A minibinder against a Bacteroidales DUF3823 protein

The target is a DUF3823 domain-containing protein from Bacteroidales. Its site consists of loops and adjoining strands, where a methionine, a valine, prolines and a tryptophan lie among polar and charged groups.

Target sequence: MKKNILFVLLTVLLSSCFELDNYDAPNAGINGSLIDSETGEVVYTEQPDGCRIKLLDLGYKDPTPLYFWAKANGTFRNVALFGGDYKVSPIEGPFFPVAEEELTLKGVTDHNFKVTPYLKIKLMEVIPGEAGKVTVKFSLKRSAVPEGMEIGKKTISEVWLLCNTMPVVSYYNGGYNDGLSVKKTLSRTSDETIESKDQEITLDKLESGVKYYLRLAALSSCSYNSTLKRYNYSEIFEFVAP

Starting binder, 64 residues: SEEKFREMFDFALSVLERNSDYSEDELRSEAENLFYQFYPDDDDDDLLREFMDALDEEYFRKRR

A model of the two together, with the target as the first chain:
Amino acid sequence: MKKNILFVLLTVLLSSCFELDNYDAPNAGINGSLIDSETGEVVYTEQPDGCRIKLLDLGYKDPTPLYFWAKANGTFRNVALFGGDYKVSPIEGPFFPVAEEELTLKGVTDHNFKVTPYLKIKLMEVIPGEAGKVTVKFSLKRSAVPEGMEIGKKTISEVWLLCNTMPVVSYYNGGYNDGLSVKKTLSRTSDETIESKDQEITLDKLESGVKYYLRLAALSSCSYNSTLKRYNYSEIFEFVAP
Amino acid sequence: SEEKFREMFDFALSVLERNSDYSEDELRSEAENLFYQFYPDDDDDDLLREFMDALDEEYFRKRR
């Protein structure tokens, strides 16, 4: 009787040690995109620090949150996570707060977040002008406010055509050339007027034959964006100046 | 090109310095992201390693 109990206990302990070694190696992950819940299109972000993905490991009673950045192109990937059950959410981006989701990570798990951006920018045309000039046509629209949220006082404060000589284009962190970029102030124009017609911006100080990286950026001043002041972005696009 | 690599390195260093409150893991991830924005078709582990080693020497080691 006692000999059999001791042998069983020793066998169980050895098995437990081998399992613990496997749990110390993070081999799961999350991969996906920020998706506009109304259009199904990708939501672009600032760079760096334009949106964080927050994870709470539900294997712990009071888990410390894990964070990592989404990319400017609206994608995110982290492949160094432990497998298990999580609450996950995108935070601090150019979009209204979203509810946490429960997600099981087993290996690298594909998952998209549906978000409502403050503003929608649609790039329409890139029109070469005279030497050193480009005109970009686009539309701006305010997203419908999600149910149960109050936007408060709101404006579309401004839109930029940001220009850089590097493939990184963003408003913060030195991501644009101020002398080449153009702002259009919109803070005294109603949303209805802005949304009623296509917008355009012309750059006129480019050097002929030079390759530039361009991006549209628009700022909504509303109660949800008063602290972080996130710009909504287009994709980054290339232009060789005439 | 050496000029493109230098431009990328100087910009990455500036980004890391402006965002020094973030974790080393987050900053290394952003540096790698910046590399692939400059070299989107790259599969050359040597160039990425050279870039990350240069940042390690000029930034990360100096913070520790």
């Amino acid at each position: 009787m006692k000999k059999n109990i001791l042998f069983v206990l020793l066998t169980v302990l050895l098995s437990s040690c081998f399992e613990l070694d496997n749990y110390d190696a993070p081999n799961a992950g999350i991969n996906g995109s920020l998706i506009d819940s109304e259009t199904g299109e990708v939501v672009y972000t600032e760079q760096p620090d334009g949106c964080r993905i927050k994870l709470l490991d539900l294997g712990y009673k009071d888990p410390t949150p894990l964070y990592f950045w989404a990319k400017a192109n609206g994608t995110f990937r982290n492949v160094a996570l432990f497998g298990g059950d999580y609450k996950v959410s995108p935070i601090e981006g150019p979009f209204f707060p979203v509810a946490e989701e429960e997600l099981t990570l087993k290996g690298v798990t594909d998952h998209n977040f549906k978000v409502t951006p403050y503003l929608k920018i649609k790039l329409m045309e890139v029109i070469p002008g005279e030497a050193g000039k480009v005109t970009v046509k686009f539309s701006l629209k305010r997203s419908a406010v999600p149910e149960g949220m109050e936007i408060g006082k709101k404006t579309i404060s401004e839109v930029w055509l940001l220009c850089n000589t590097m493939p990184v284009v963003s408003y913060y962190n030195g991501g644009y050339n101020d002398g080449l970029s153009v702002k259009k102030t919109l803070s005294r124009t109603s949303d209805e007027t802005i949304e009623s017609k296509d917008q355009e911006i012309t750059l006129d100080k480019l050097e002929s034959g030079v390759k530039y990286y361009l991006r549209l950026a628009a700022l909504s001043s509303c109660s949800y964006n008063s602290t972080l002041k996130r710009y909504n972005y287009s994709e980054i696009f290339e232009f060789v100046a005439p | 090109s050496e000029e493109k690599f230098r431009e990328m390195f100087d910009f990455a260093l500036s980004v890391l310095e402006r965002n020094s409150d973030y974790s080393e893991d987050e900053l290394r991830s952003e540096a790698e992201n910046l590399f692939y924005q400059f070299y989107p078709d790259d599969d050359d582990d040597d160039l990425l390693r050279e870039f990350m080693d240069a940042l390690d020497e000029e930034y990360f080691r100096k913070r520790r």

All structures and outcomes here are predictions, with no binding measurements behind them.

Initially, binder helix 1 rests E7 on target M166, F11 on M166, V168 and G174, and V15 on P48, while R18 and N19 hydrogen bond to target N173. Binder Y22, in the following loop, meets target D49 and W69. Helix 2 contributes E30, N33, Q37 and F38. Each variant is built on the template, meaning the best design so far, and compared with it.

F38->R, in helix 2, makes predicted affinity fall sharply. The phenylalanine lies against target M166 and P167, whereas the arginine variant cannot be placed reliably. This nonpolar patch probably offers little compensation for burying a charge.

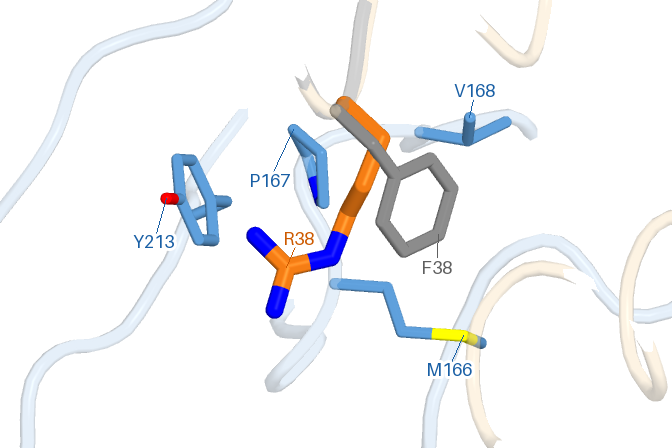
F38->R overlaid on the earlier pose, with the old side chain gray, the new one orange, and target M166, P167, V168 and Y213 blue. Only one of the repeated predictions is pictured each time, with dashes for its possible hydrogen bonds; a bond that most other predictions lack is treated as absent in the text.

F11->Y and V15->A in helix 1, with L34->Y in helix 2, greatly underperform in silico. In the template, F11 covers the target's M166/V168 patch, V15 meets target P48, and L34 grazes target Q47 and V168. No dependable binding mode emerges, and the three effects cannot be separated.

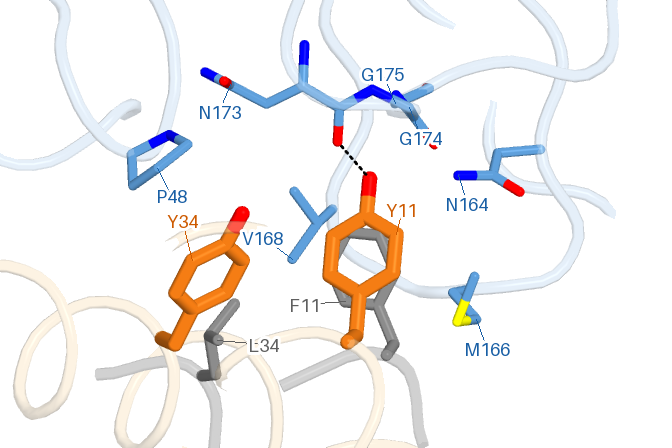
F11->Y and L34->Y near target P48, M166, V168 and G174.

F38->V is computed to be strongly unfavorable. Valine only brushes target M166, P167 and V168, and binder E30 loses its hydrogen bond to target Q47, although binder Q37 gains one to the P167 backbone. Hydrophobicity alone seems insufficient at position 38, which likely needs the ring's reach as well.

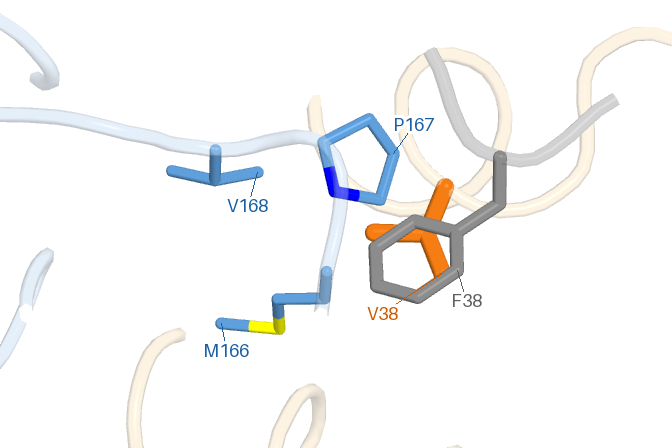
F38->V beside target M166, P167 and V168.

With E7->Y, Y22->L and E30->Y together, predicted affinity falls. The binder shifts, and Y7 adds hydrogen bonds to target N164 and the G174 backbone. L22 touches target Y67 and W69 but lacks the old bond to D49, while Y30 stays on target P48 and W69 without bonding to Q47. The losses may outweigh the gains, though no single substitution can be blamed.

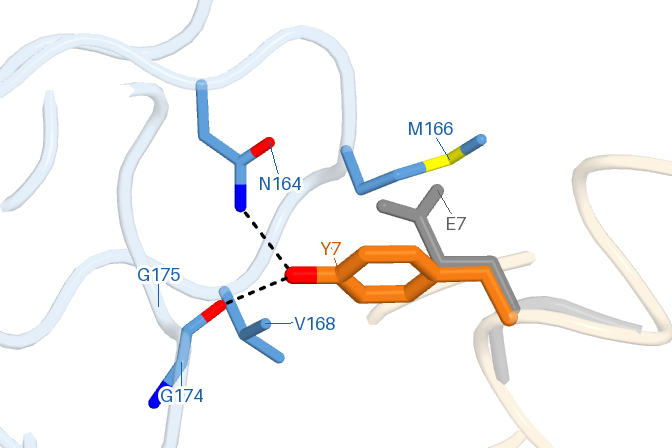
E7->Y, with the old binder overlaid on the new pose, near target N164, M166, V168 and G174.

A variant combining V15->F in helix 1 with E26->D and Q37->I in helix 2 underperforms badly in silico. Beforehand, V15 contacts target P48, E26 skims the target's strands, and Q37 hydrogen bonds to target Q47. Isoleucine cannot make that side-chain bond, but with no trustworthy placement of the variant the cause stays open.

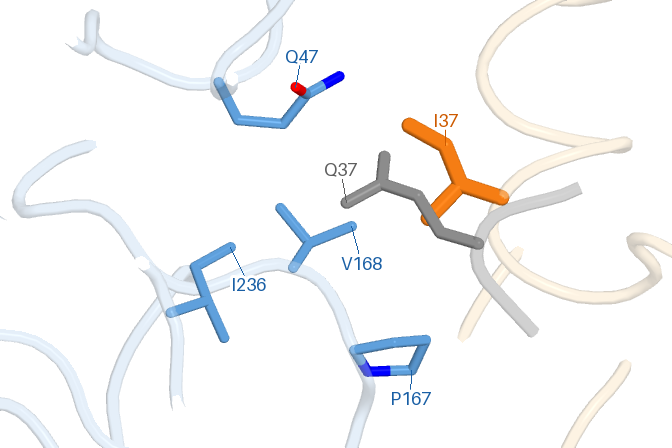
Q37->I among target Q47, P167, V168 and I236.

Predicted affinity falls steeply with R18->Q, N33->H and L34->S. The binder sits differently: position 18 lets go of target N173, S34 has no lasting partner, and position 33 leaves target K71 for P48, D49 and W69. Histidine's new hydrogen bonds thus belong to another arrangement and need not signal a better interface.

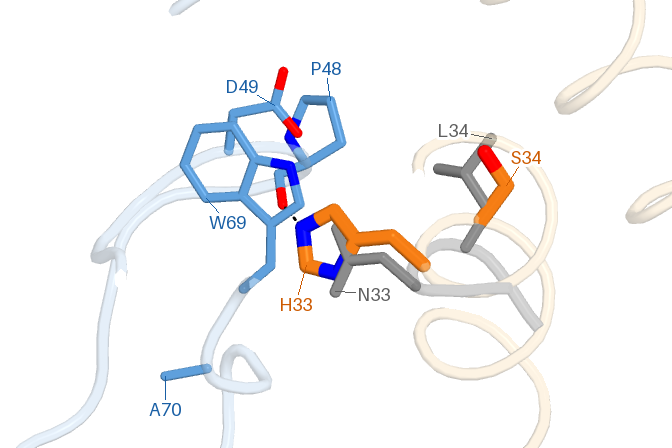
N33->H and L34->S, with the old binder overlaid on the new pose, near target P48, D49, W69 and A70.

F11->N is computed to be unfavorable. The ring's contacts with target M166, V168 and G174 disappear, and the binder relocates, bringing N11 against target P26. This suggests that the phenylalanine helps anchor helix 1 in a way a small amide cannot.

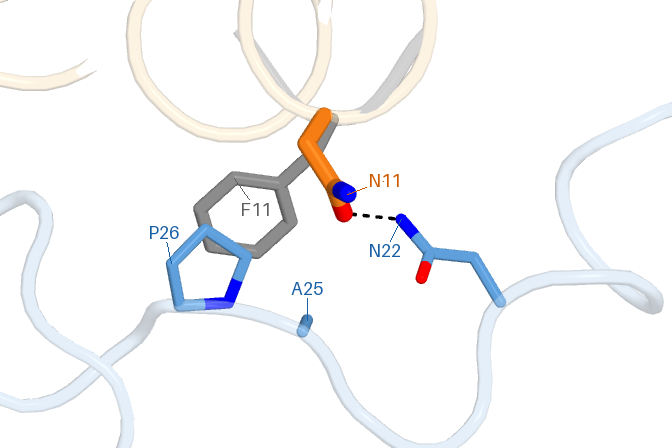
F11->N, with the old binder overlaid on the new pose, near target N22, A25 and P26.

Y36->E, in helix 2, outperforms the template in silico. The tyrosine has no persistent contact with the target, while glutamate forms a salt bridge with target K71. The gain plausibly comes from adding a charge pair at the rim without sacrificing existing packing. This variant becomes the template.

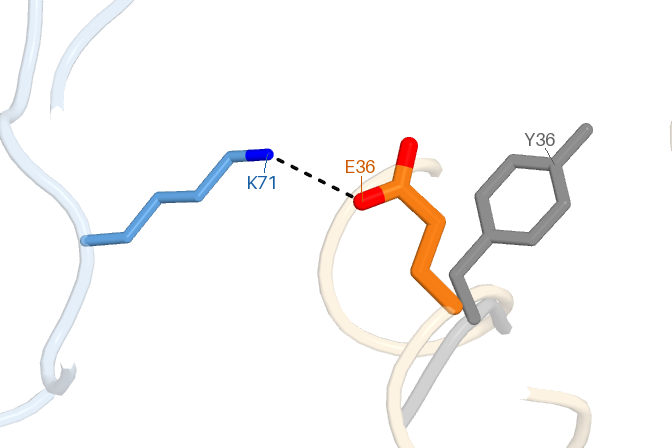
Y36->E beside target K71.

At the neighboring position, Q37->Y makes predicted affinity fall a long way. Glutamine hydrogen bonds to target Q47 and leans on V168, but with tyrosine no convincing complex is obtained. A rigid aromatic ring may be too bulky for this space.

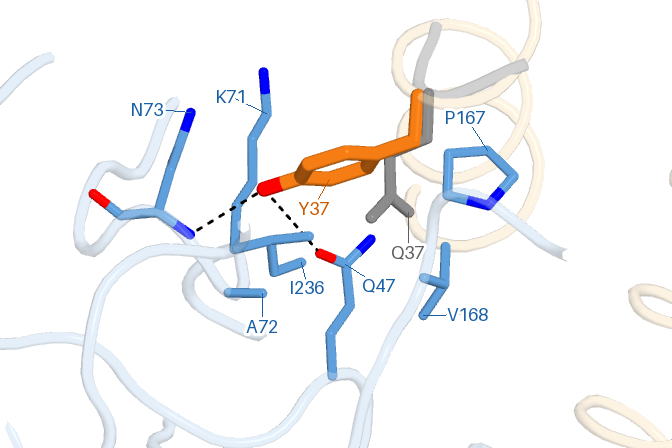
Q37->Y among target Q47, K71, P167 and V168.

The loop substitution Y22->M is computed to be highly unfavorable. Methionine still touches target W69 but gives up tyrosine's packing and hydrogen bond with D49. Binder N19 and E30 also lose their bonds to target N173 and Q47. Tyrosine seems to suit this spot by offering both a ring for the tryptophan and a hydroxyl for the aspartate.

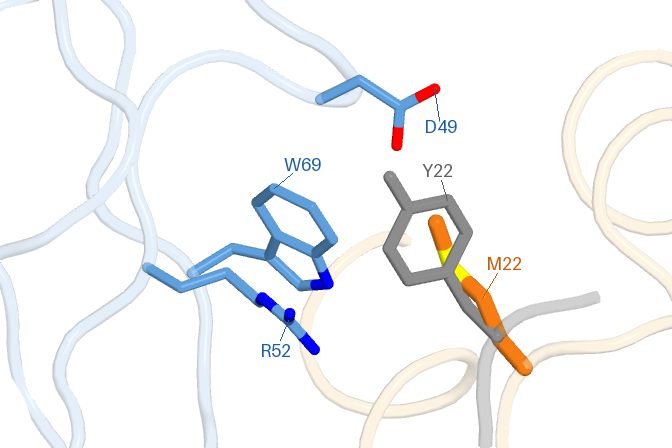
Y22->M near target D49, R52 and W69.

F11->D underperforms by a wide margin in silico. As with asparagine, the binder adopts another pose, and position 11 leaves the target's M166/V168 patch for P26. A carboxylate is probably even harder to accommodate on that greasy surface than a neutral amide.

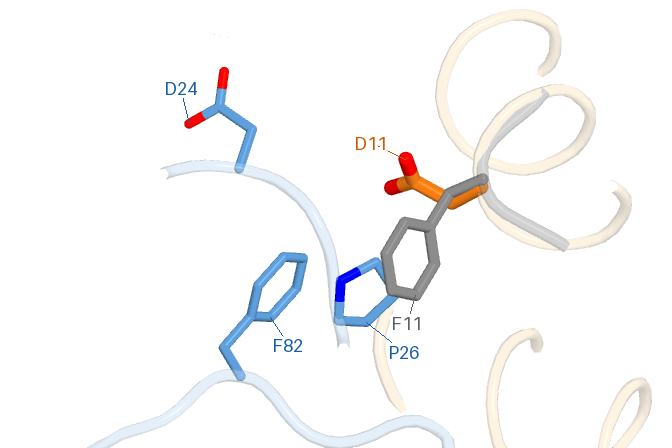
F11->D, with the old binder overlaid on the new pose, near target D24, P26 and F82.

For L34->E, predicted affinity falls heavily. Leucine makes only glancing contact with target Q47 and V168, yet the glutamate variant has no well-defined position on the target. Such light contacts hardly explain the result; perhaps leucine supports the binder's own helix packing, which a charge would disturb.

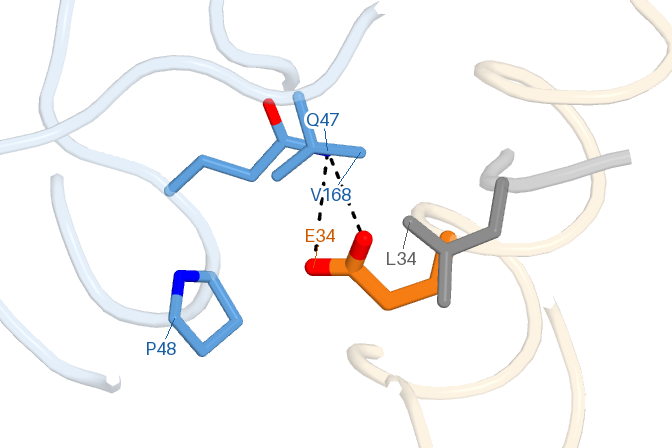
L34->E near target Q47, P48 and V168.

E26->F is computed to be unfavorable. Glutamate lies against target W69 in the current template, and phenylalanine extends this contact to F68. However, binder N19 and Y22 lose their hydrogen bonds to target N173 and D49, and binder E7 leaves target M166. The extra local packing appears to come at the expense of the wider fit.

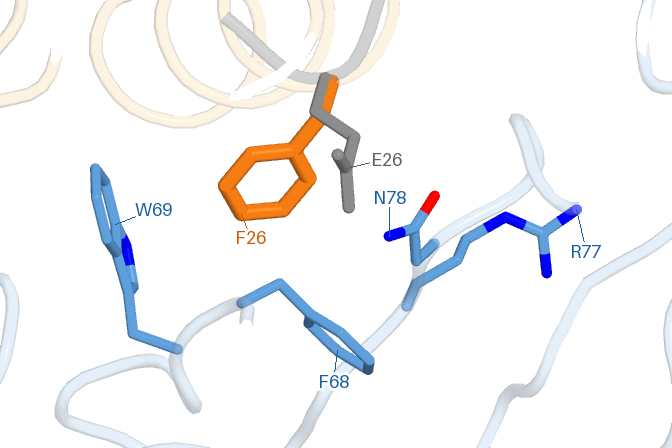
E26->F, with the old binder overlaid on the new pose, near target F68, W69, R77 and N78.

L27->M, also in helix 2, underperforms in silico. Leucine rests on target W69, whereas methionine holds no consistent target contact. The branched, less flexible side chain may sit more steadily against the indole.

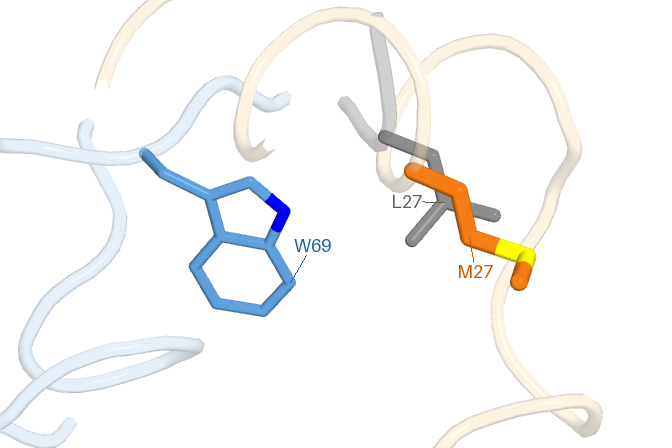
L27->M beside target W69.

With the charge reversal R18->D in helix 1, predicted affinity rises. Arginine lies against target N173 and aspartate scarcely reaches it, so the local contact does not explain the gain. Elsewhere, binder Y22 picks up target R52, and binder E26 gains contact with target Y67 and a backbone hydrogen bond to W69. Some contacts lapse, including binder E30's bond to target Q47. Better seating along the strands is one possible reading. D18 joins E36 in the template.

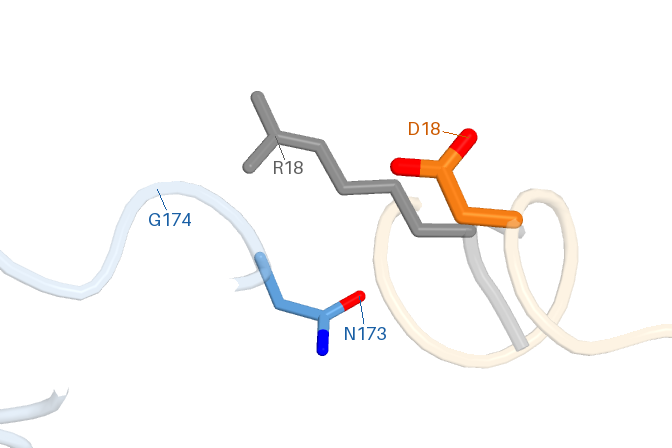
R18->D near target N173 and G174.

N19->H in helix 1, with E30->M and Q37->A in helix 2, is computed to be favorable. Position 19 trades its hydrogen bond to target N173 for one to D49 and nestles against P48 and Y172. M30 gives up glutamate's bond to the target D49 backbone but covers P48, D49 and W69. A37 retains only faint contacts where glutamine had bonded to the target P167 backbone. Binder F11 and V15 also gain contact with target Y172. Broader packing may explain the improvement, although no substitution is tested alone. All three enter the template.

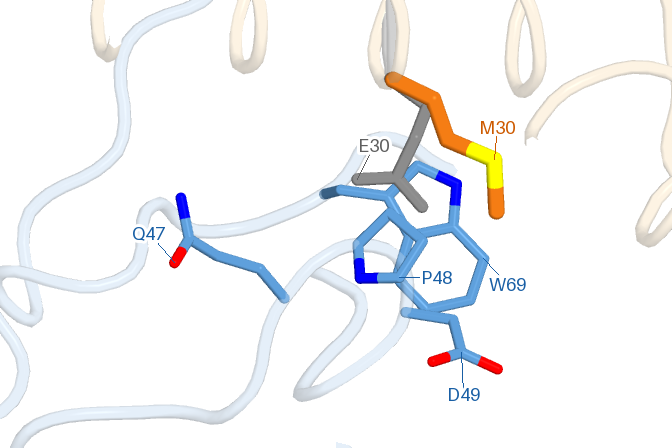
E30->M among target Q47, P48, D49 and W69.

F11->Y, D18->W and E26->Q together leave predicted affinity essentially unchanged. Y11 stays on target M166 and V168, exchanging contacts with Y172 and G174 for a hydrogen bond to the N173 backbone. W18 lies on target N173 in place of aspartate's bond to Y172, and Q26 turns a salt bridge with target R52 into a hydrogen bond. These exchanges could be individually neutral or could cancel. The template is retained.

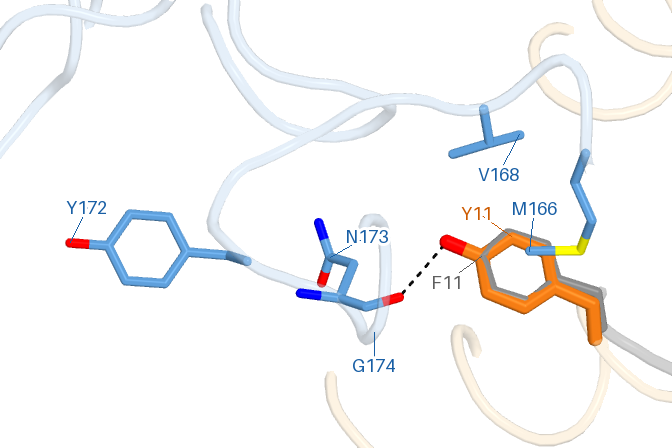
F11->Y near target M166, V168, Y172, N173 and G174.

The best design overall carries R18->D, N19->H, E30->M, Y36->E and Q37->A. It far outperforms the starting binder in silico, and its interface is predicted with confidence.

Final sequence: SEEKFREMFDFALSVLEDHSDYSEDELRSMAENLFEAFYPDDDDDDLLREFMDALDEEYFRKRR

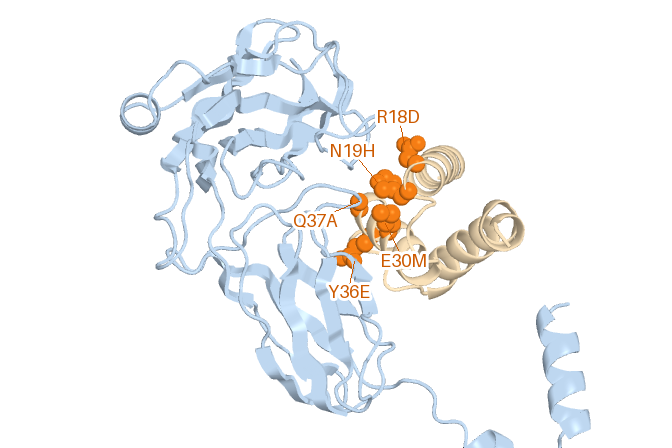
The final complex, with the target pale blue, the binder pale orange and side chains that differ from the start as orange spheres.

The predictions favor a binder that covers target M166, P167 and V168 with aromatic rings at positions 11 and 38. Phenylalanine serves at both, and tyrosine at 11 is tolerated in one combination. Around target P48, D49 and W69, they favor tyrosine at binder position 22, leucine at 27, and H19 and M30 as part of a set with the small A37. At the edges, acidic side chains suit the modelled interface: binder E36 pairs with target K71, E26 pairs with target R52, and D18 hydrogen bonds to target Y172. Binder S29 and N33 add hydrogen bonds to the target backbone around W69.

The predictions argue against small polar residues at binder position 11, a short or charged side chain at 38, methionine at 22 or 27, an aromatic ring at 26 or 37, and an acid in place of L34. Above all, they favor keeping both nonpolar patches covered, since a new local contact can cost more elsewhere than it brings.